# Nanobody substitutions against an SRPBCC family protein

Target, an SRPBCC family protein from a Solirubrobacterales bacterium: MARNDAFIAVPPDRVYELLCDPDSYGHWVVGSRSIRDADPGFPAVGTRFHHTVGVGPVATRDHTRVLAATPGRELVLRARALPFGVAKVTLRLQPEGSGTRMTMVEDPASAVVKVLIGPFGHLAIRLRNVESLRRLKRLAES

Starting nanobody binder, numbered sequentially along its chain: DVQLQESGGGLVQAGGSLRLSCAASGSISSIFMMGWWRQAPGKEREFVARIVGGKFTKLADSVKGRFTISIDSAENTLALQMNRLKPEDTAVYYCFATKSNPYWGQGTQVTVSS

Co-folded model of the target and the binder:
């Protein structure tokens, strides 16, 4: 699994509000090209948002589903973009001063993907998620 | 479980206003996220507005500048003030609340005549 964290200079409820907006994922998640729609009631458990994810000329249409939600504190997602992969993504928010310590944990769920990407896969995911968290920080703080 | 009950729907002429209310069975301040979705005949439910932590609001682009979402703590209700209504706003409006699970009201009909 890959673990990243960042300090965001706004309260946890503000960060969580962005996570409640399905469209925000198209702006902060590296590789997300668009958010096409979302199930009513997102991010309630079981709801999805539908995304287009791509690298260069290759793209896929798939979805991310909520596995668990603790409002203002934690959101657990299953991100799917076959054939690229499936991962469990845990987003945790902890108060820190007047801001938020956000932790992002990504654990690839596919055994085939784990074999194909090998020991370098976790580093690649961590590097991508550094940039994703930088984008989210900019979005939340603007 | 949270029980939600909408009220305030009805028939109004284009350009008019309506105020929808949604009563909750428990303290509305304990509900982290609430909002409104609507469904026109033959269409999918679409997002209208949400309020998170009683403070942070988002409105759909199609209603921005015309609708306002708010919480009335004294009445223990979620409100949607709808101004400058258009025939395109005709739909059943649903209140929703989210803790870890979604909770939906029964819906209230809004009809905007031209």
């Amino acid at each position: 699994m890959a673990r990243n964290d960042a300090f965001i200079a706004v309260p946890p409820d503000r960060v969580y509000e962005l996570l409640c907006d399905p469209d925000s994922y198209g702006h902060w998640v590296v590789g997300s090209r668009s958010i096409r729609d979302a199930d009513p009631g997102f991010p309630a458990v079981g709801t999805r948002f539908h995304h287009t994810v791509g690298v260069g000329p290759v793209a896929t249409r798939d979805h991310t589903r909520v596995l668990a939600a603790t409002p203002g504190r934690e959101l657990v997602l299953r991100a799917r973009a076959l054939p690229f992969g499936v991962a469990k993504v845990t987003l945790r928010l902890q108060p820190e001063g007047s801001g938020t310590r956000m932790t992002m944990v990504e654990d690839p769920a596919s055994a085939v993907v784990k074999v194909l990407i090998g020991p370098f896969g976790h580093l690649a995911i961590r590097l991508r998620n550094v940039e994703s968290l930088r984008r989210l920080k900019r979005l939340a703080e603007s | 479980d949270v029980q939600l009950q909408e009220s305030g729907g009805g028939l109004v002429q284009a350009g008019g206003s309506l105020r929808l209310s949604c009563a909750a069975s428990g303290s509305i301040s304990s509900i982290f996220m609430m909002g409104w979705w609507r469904q026109a005949p033959g269409k999918e439910r679409e997002f209208v507005a949400r309020i998170v932590g009683g403070k942070f609001t988002k409105l759909a682009d199609s209603v921005k500048g015309r609708f306002t979402i708010s919480i009335d703590s004294a009445e223990n209700t979620l409100a949607l003030q709808m101004n400058r209504l258009k025939p395109e706003d005709t739909a059943v409006y649903y209140c929703f609340a989210t803790k870890s699970n979604p909770y939906w009201g029964q819906g209230t009909q809004v009809t905007v005549s031209s």

Every structure and effect on binding described here is a computer prediction, not a measurement.

## 1. Binder positions 56 and 100

Phenylalanine 56 to tyrosine and serine 100 to phenylalanine replace a CDR2 ring lying against the target's Asp13, Arg14 and Glu17, and a CDR3 residue hydrogen-bonded backbone to backbone with its Val45. Is the pair an upgrade?

No, a predicted downgrade. The binder has no reliable placement, so neither substitution can be singled out. The starting sequence remains the working design, on which the next is built.

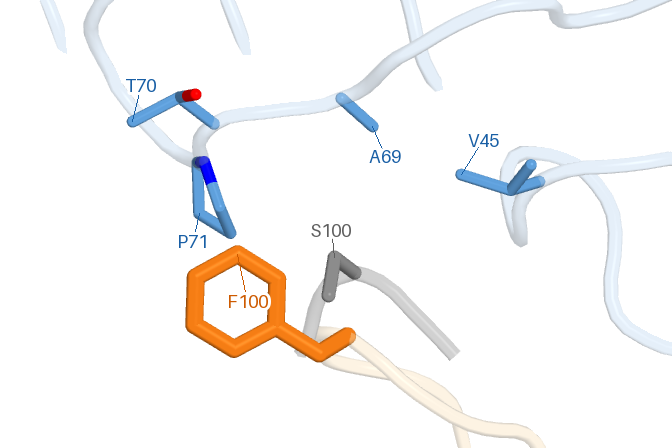
Serine 100 to phenylalanine near the target's Val45, Ala69, Thr70 and Pro71, with the old side chain gray, the new one orange and target residues blue. These views use one predicted model apiece and draw its polar contacts as dashes; only those that persist from model to model count as bonds in the text.

## 2. Binder position 99

Does lysine 99 to glutamine, at a CDR3 site that only grazes the target's Pro71, improve binding, or is it a liability?

It's a predicted liability and is dropped. The pose becomes uncertain, which so faint a contact does not explain.

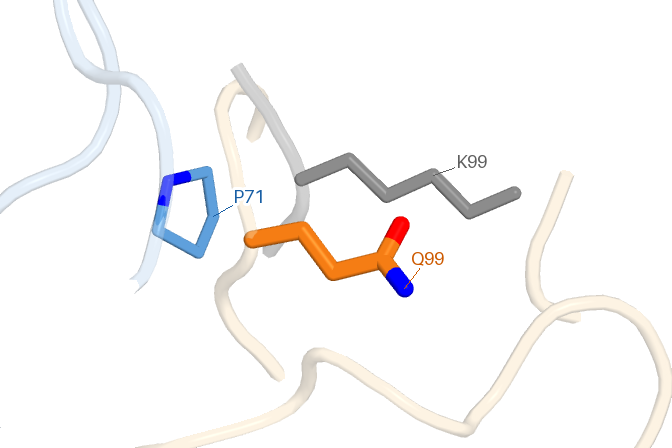
Lysine 99 to glutamine beside the target's Pro71.

## 3. Binder positions 50 and 52

I only have budget for variants that improve binding. Do arginine 50 to valine and valine 52 to tyrosine qualify? The original CDR2 residues rest on the target's Cys20 and Glu17, respectively.

They don't; predicted binding falls sharply, with no dependable pose. Removing a positive charge near an acidic helix may hurt, as may crowding it with a large ring.

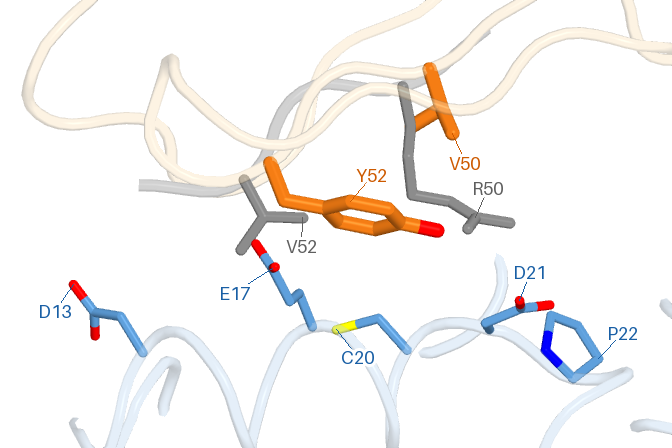
Arginine 50 to valine and valine 52 to tyrosine near the target's Glu17, Cys20 and Asp21.

## 4. Binder positions 57 and 98

Could you check whether threonine 57 to isoleucine with threonine 98 to valine gives the target a stronger partner? The first threonine brushes the target's Glu17, and the second sits against its Ala44.

No, a much weaker one is predicted, and its placement is unclear. Both substitutions remove a hydroxyl, so lost hydrogen bonding is a possible cause.

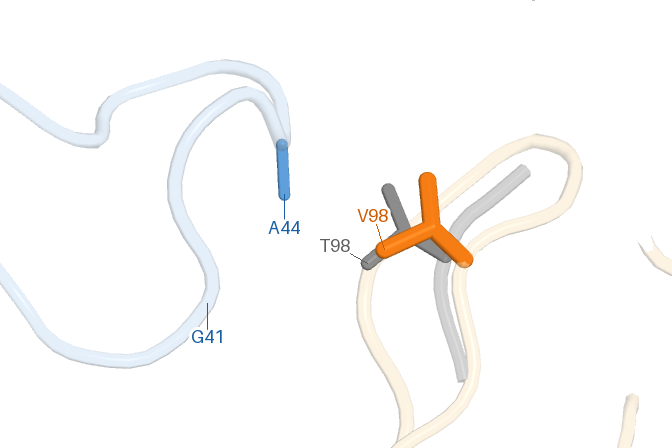
Threonine 98 to valine, overlaid on the earlier pose near the target's Gly41 and Ala44.

## 5. Binder position 100

Is serine 100 to glycine an upgrade, at the residue whose backbone bonds to the target's Val45?

No, a predicted downgrade, with no trustworthy pose. Glycine can make the same backbone bond, but its flexibility may loosen the loop.

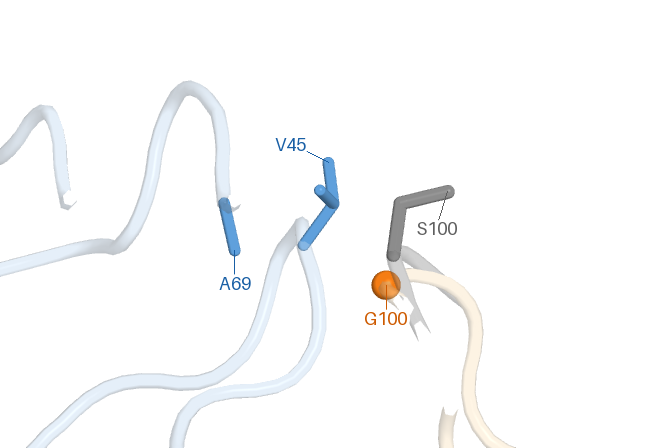
Serine 100 to glycine, overlaid on the earlier pose near the target's Val45 and Ala69.

## 6. Binder position 100

Does serine 100 to arginine, at that same link to the target's Val45, improve binding, or is it a liability?

In this sequence it's a predicted liability. No convincing pose emerges to show why, and the starting sequence stays the working design.

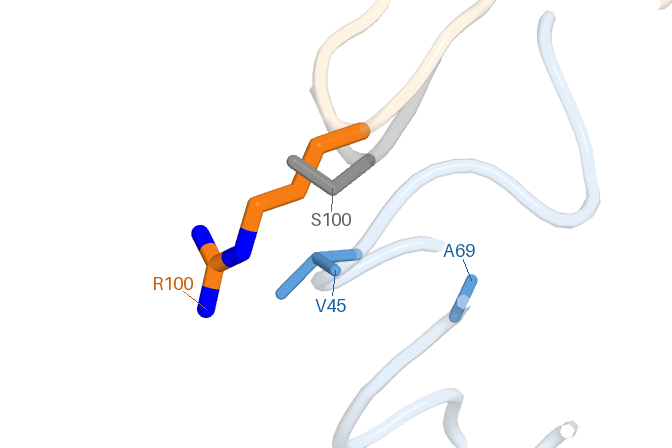
Serine 100 to arginine near the target's Val45 and Ala69.

## 7. Binder positions 32 and 52

If I can only afford improvements, do phenylalanine 32 to leucine and valine 52 to proline qualify? The CDR1 ring touches the target's Asp13, Tyr16, Pro71 and Gly72, while the valine meets its Glu17.

They don't; predicted binding drops steeply and the pose is unresolved. Leucine may cover the patch less well, or proline may distort CDR2.

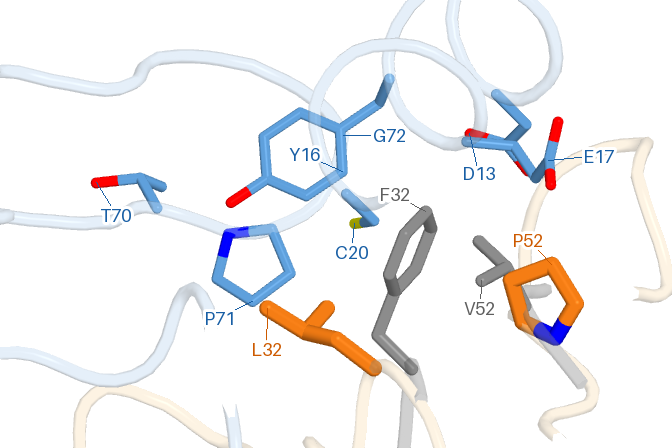
Phenylalanine 32 to leucine and valine 52 to proline, overlaid on the earlier pose near the target's Tyr16, Glu17 and Pro71.

## 8. Binder positions 53 and 99

Would glycine 53 to phenylalanine with lysine 99 to glutamate give the target a stronger partner? The glycine barely reaches the target's Asp13, and the lysine skims its Pro71.

Yes, a much stronger one is predicted, and this becomes the working design. The new CDR2 ring lies against the target's Asp13, Tyr16 and Pro71, while the glutamate makes no lasting contact. The binder's Phe32 trades the target's Asp13 and Gly72 for Cys20, which the binder's Met33 releases. The binder's Lys58 adds a salt bridge to the target's Asp23 and packs against its Asp21.

The ring probably fills space that glycine left empty, though the charge reversal may also contribute.

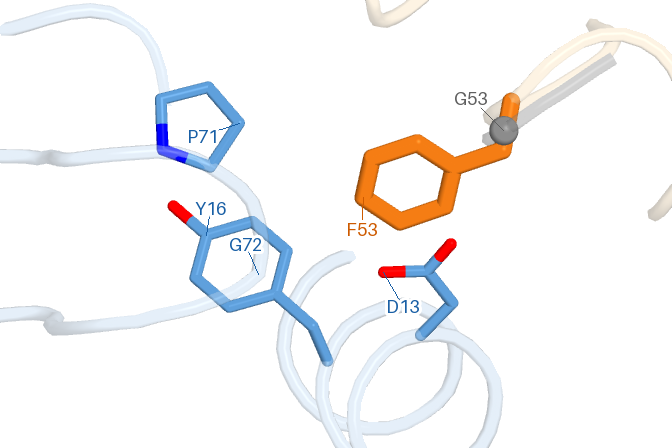
Glycine 53 to phenylalanine among the target's Asp13, Tyr16, Pro71 and Gly72.

## 9. Binder positions 99 and 100

Is glutamate 99 to aspartate with serine 100 to methionine an upgrade? The glutamate has no steady target contact, and the serine now hydrogen-bonds to the backbones of the target's Val45 and Ala69.

No, a predicted downgrade. Aspartate also stays clear of the target. Methionine keeps the Val45 bond but loses the one to Ala69 with nothing in return, which may account for the decline.

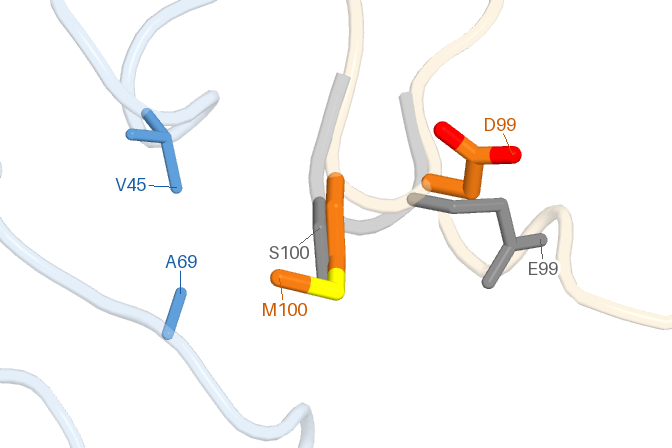
Glutamate 99 to aspartate and serine 100 to methionine near the target's Val45 and Ala69.

## 10. Binder positions 100 and 102

Do serine 100 to arginine and proline 102 to valine improve binding, or are they a liability? The serine bonds to the target's Val45 and Ala69, and the proline leans on its Ala44.

They improve predicted binding and both carry forward. Arginine gives up Ala69 but keeps the Val45 backbone bond and also packs against that residue. Valine reaches the target's Gly41 as well as Ala44, and the binder's Arg45 settles against the target's Pro40.

Broader packing along this target loop is the likely benefit. Arginine alone fared worse in design 6, so its value may depend on the surrounding substitutions.

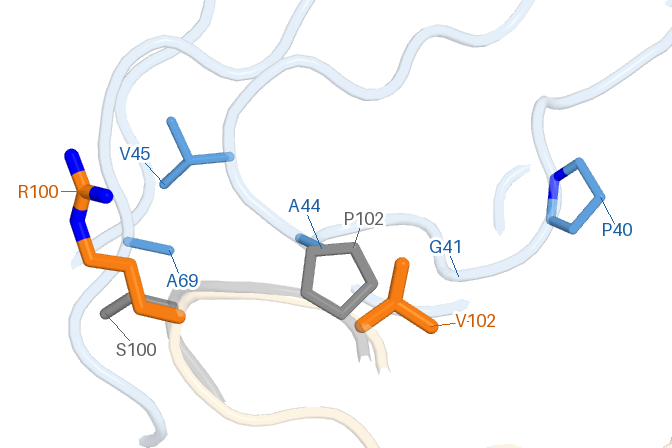
Serine 100 to arginine and proline 102 to valine near the target's Gly41, Ala44 and Val45.

## 11. Binder positions 50 and 53

My budget covers only improvements. Do arginine 50 to asparagine and phenylalanine 53 to histidine qualify? The arginine now forms a salt bridge with the target's Glu17, and the ring contacts its Asp13, Tyr16 and Pro71.

They don't; predicted binding goes far down. Asparagine loses touch with the target, and histidine retains only Asp13. Losing both a charge pair and nonpolar packing plausibly explains the size of the drop.

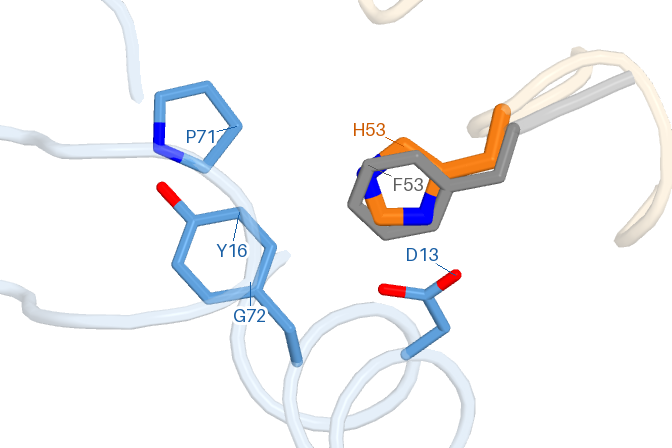
Phenylalanine 53 to histidine near the target's Asp13, Tyr16 and Pro71.

## 12. Binder position 32

Could you check whether phenylalanine 32 to methionine gives the target a stronger partner? The ring currently nestles among the target's Tyr16, Cys20, Pro43 and Pro71.

Yes, a stronger one is predicted, and it becomes the working design. Methionine keeps the same neighbors, and the binder's Thr98 gains contact with the target's Pro43. A flexible nonpolar chain may fit this patch more comfortably than a rigid ring.

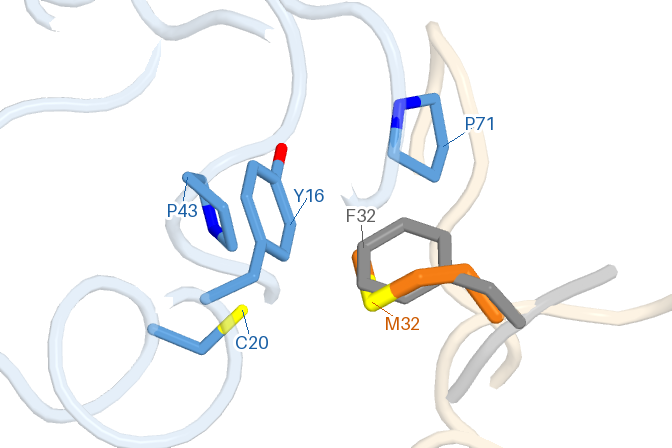
Phenylalanine 32 to methionine among the target's Tyr16, Cys20, Pro43 and Pro71.

## 13. Binder positions 50 and 56

Is arginine 50 to leucine with phenylalanine 56 to tryptophan an upgrade? The arginine pairs with the target's Glu17, and the ring covers its Asp13, Arg14 and Glu17.

No, a large predicted downgrade, without a credible pose. Leucine cannot form the salt bridge, and tryptophan may be too bulky.

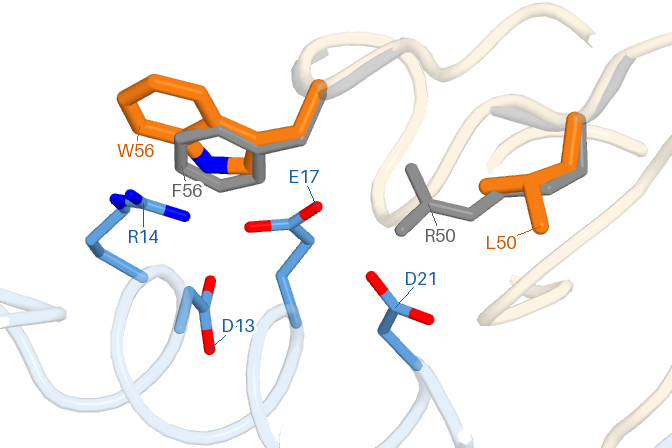
Arginine 50 to leucine and phenylalanine 56 to tryptophan, overlaid on the earlier pose near the target's Asp13, Arg14 and Glu17.

## 14. Binder positions 28 and 102

Do isoleucine 28 to valine and valine 102 to leucine improve binding, or are they a liability? The isoleucine has no consistent target contact, while the valine touches the target's Gly41 and Ala44.

They're a predicted liability. Position 28 stays out of contact, and leucine keeps only Gly41. The binder's Met33 regains the target's Cys20, but its Thr98 loses both a hydrogen bond to the target's Gly41 backbone and packing on Pro43. The longer leucine may push CDR3 out of position.

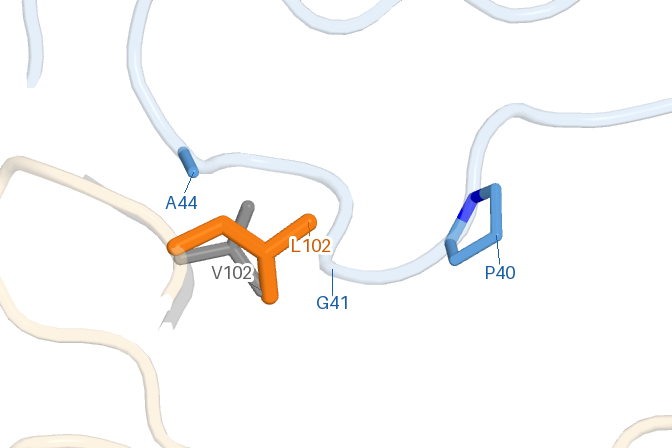
Valine 102 to leucine near the target's Pro40, Gly41 and Ala44.

## 15. Binder position 56

With funds only for improvements, does phenylalanine 56 to glutamate qualify? It replaces the ring spanning the target's Asp13, Arg14 and Glu17.

It doesn't; predicted binding falls a long way. Glutamate touches only Glu17, and the like charges probably repel. Packing also disappears between the binder's Met32, Arg50 and Phe53 and the target's Pro43, Glu17 and Pro71, respectively.

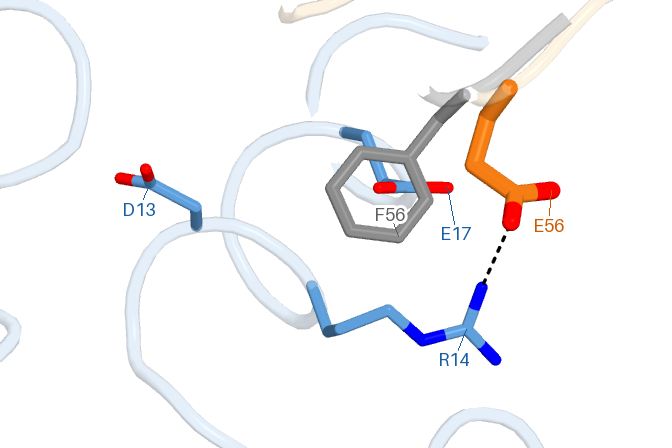
Phenylalanine 56 to glutamate beside the target's Asp13, Arg14 and Glu17.

## 16. Binder positions 56 and 100

Would phenylalanine 56 to leucine with arginine 100 to serine give the target a stronger partner? The ring lies over the target's Asp13, Arg14 and Glu17, and the arginine both bonds to and packs against its Val45.

No, a far weaker one is predicted. Leucine misses Asp13, and serine keeps just the backbone bond to Val45. Smaller side chains probably leave both sites less well covered.

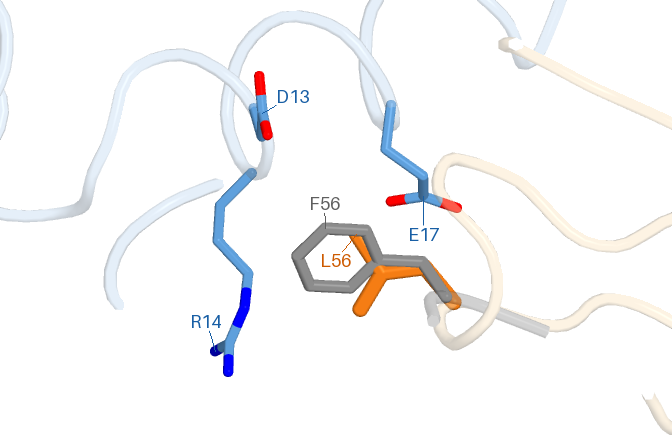
Phenylalanine 56 to leucine near the target's Asp13, Arg14 and Glu17.

## 17. Binder positions 50 and 53

Is arginine 50 to tyrosine with phenylalanine 53 to leucine an upgrade? The arginine bridges to the target's Glu17, and the ring sits on its Asp13, Tyr16 and Pro71.

No, a major predicted downgrade, with the binder's placement in doubt. As in design 11, losing the positive charge, the phenyl ring or both could be responsible.

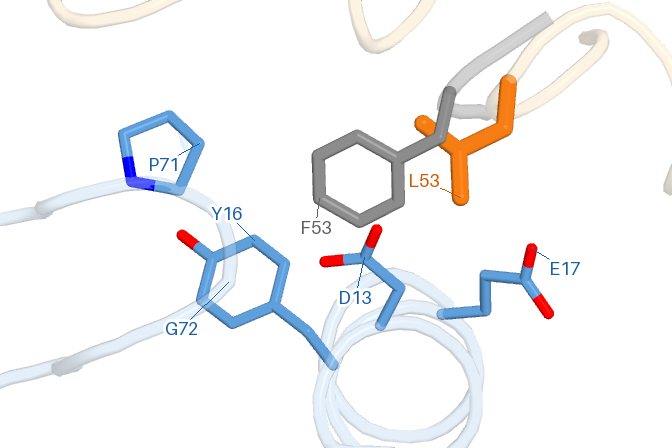
Phenylalanine 53 to leucine near the target's Asp13, Tyr16 and Pro71.

## 18. Binder positions 52 and 100

Do valine 52 to glutamine and arginine 100 to tyrosine improve binding, or are they a liability? The valine rests on the target's Glu17, and the arginine holds its Val45 through packing and a backbone bond.

They're a serious predicted liability and are dropped. Without a reliable pose, the cause remains open.

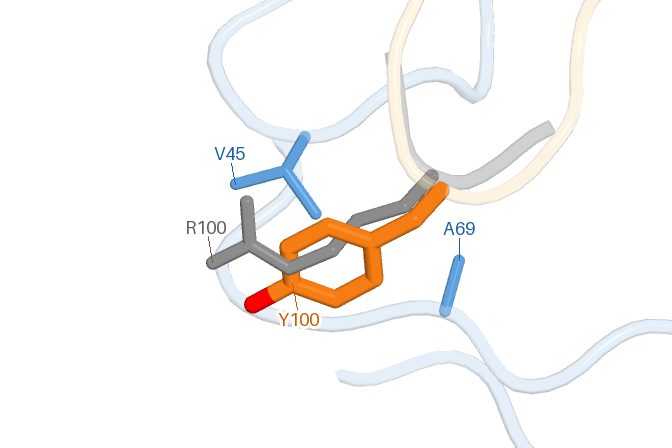
Arginine 100 to tyrosine near the target's Val45 and Ala69.

## Which design comes out best?

Design 12 is predicted to bind far better than the start, with a confidently modelled interface. It carries phenylalanine 32 to methionine, glycine 53 to phenylalanine, lysine 99 to glutamate, serine 100 to arginine and proline 102 to valine.

Final sequence: DVQLQESGGGLVQAGGSLRLSCAASGSISSIMMMGWWRQAPGKEREFVARIVFGKFTKLADSVKGRFTISIDSAENTLALQMNRLKPEDTAVYYCFATERNVYWGQGTQVTVSS

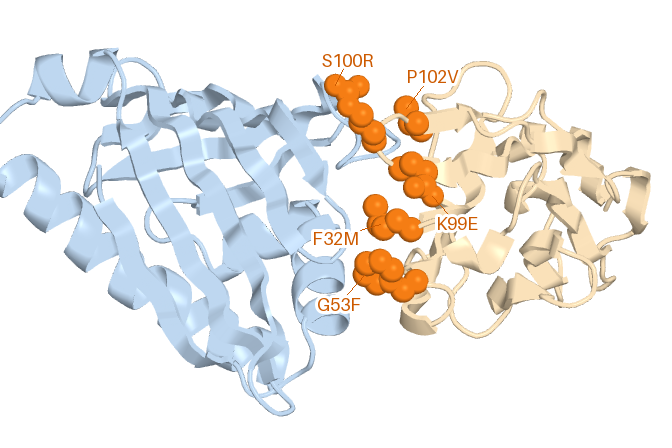
The whole final complex, with the target pale blue, the binder pale orange and side chains that differ from the start as orange spheres.

## What does this target want from a binder?

Along the target's acidic helix, the predictions favor aromatic cover and positive charge. The binder's Phe53 covers the target's Asp13, Tyr16 and nearby Pro71, while its Phe56 spans Asp13, Arg14 and Glu17, with compact Val52 alongside. The binder's Arg50 pairs with the target's Glu17, and its Lys58 with Asp21 and Asp23. Flexible, nonpolar methionine at binder position 32 suits the patch around the target's Tyr16, Cys20, Pro43 and Pro71.

Along the target's loop from Pro40 to Val45, the predictions favor close packing and backbone hydrogen bonds, supplied by the binder's Thr98, Arg100 and Val102. Its framework residues Trp37, Arg45 and Trp104 surround the target's Pro40.

The clearest thing to avoid is negative charge at binder position 56. Designs that replace the binder's Arg50, Val52, Phe53 or Phe56, or lengthen Val102, also fare worse in the predictions, though most of that evidence comes from paired substitutions.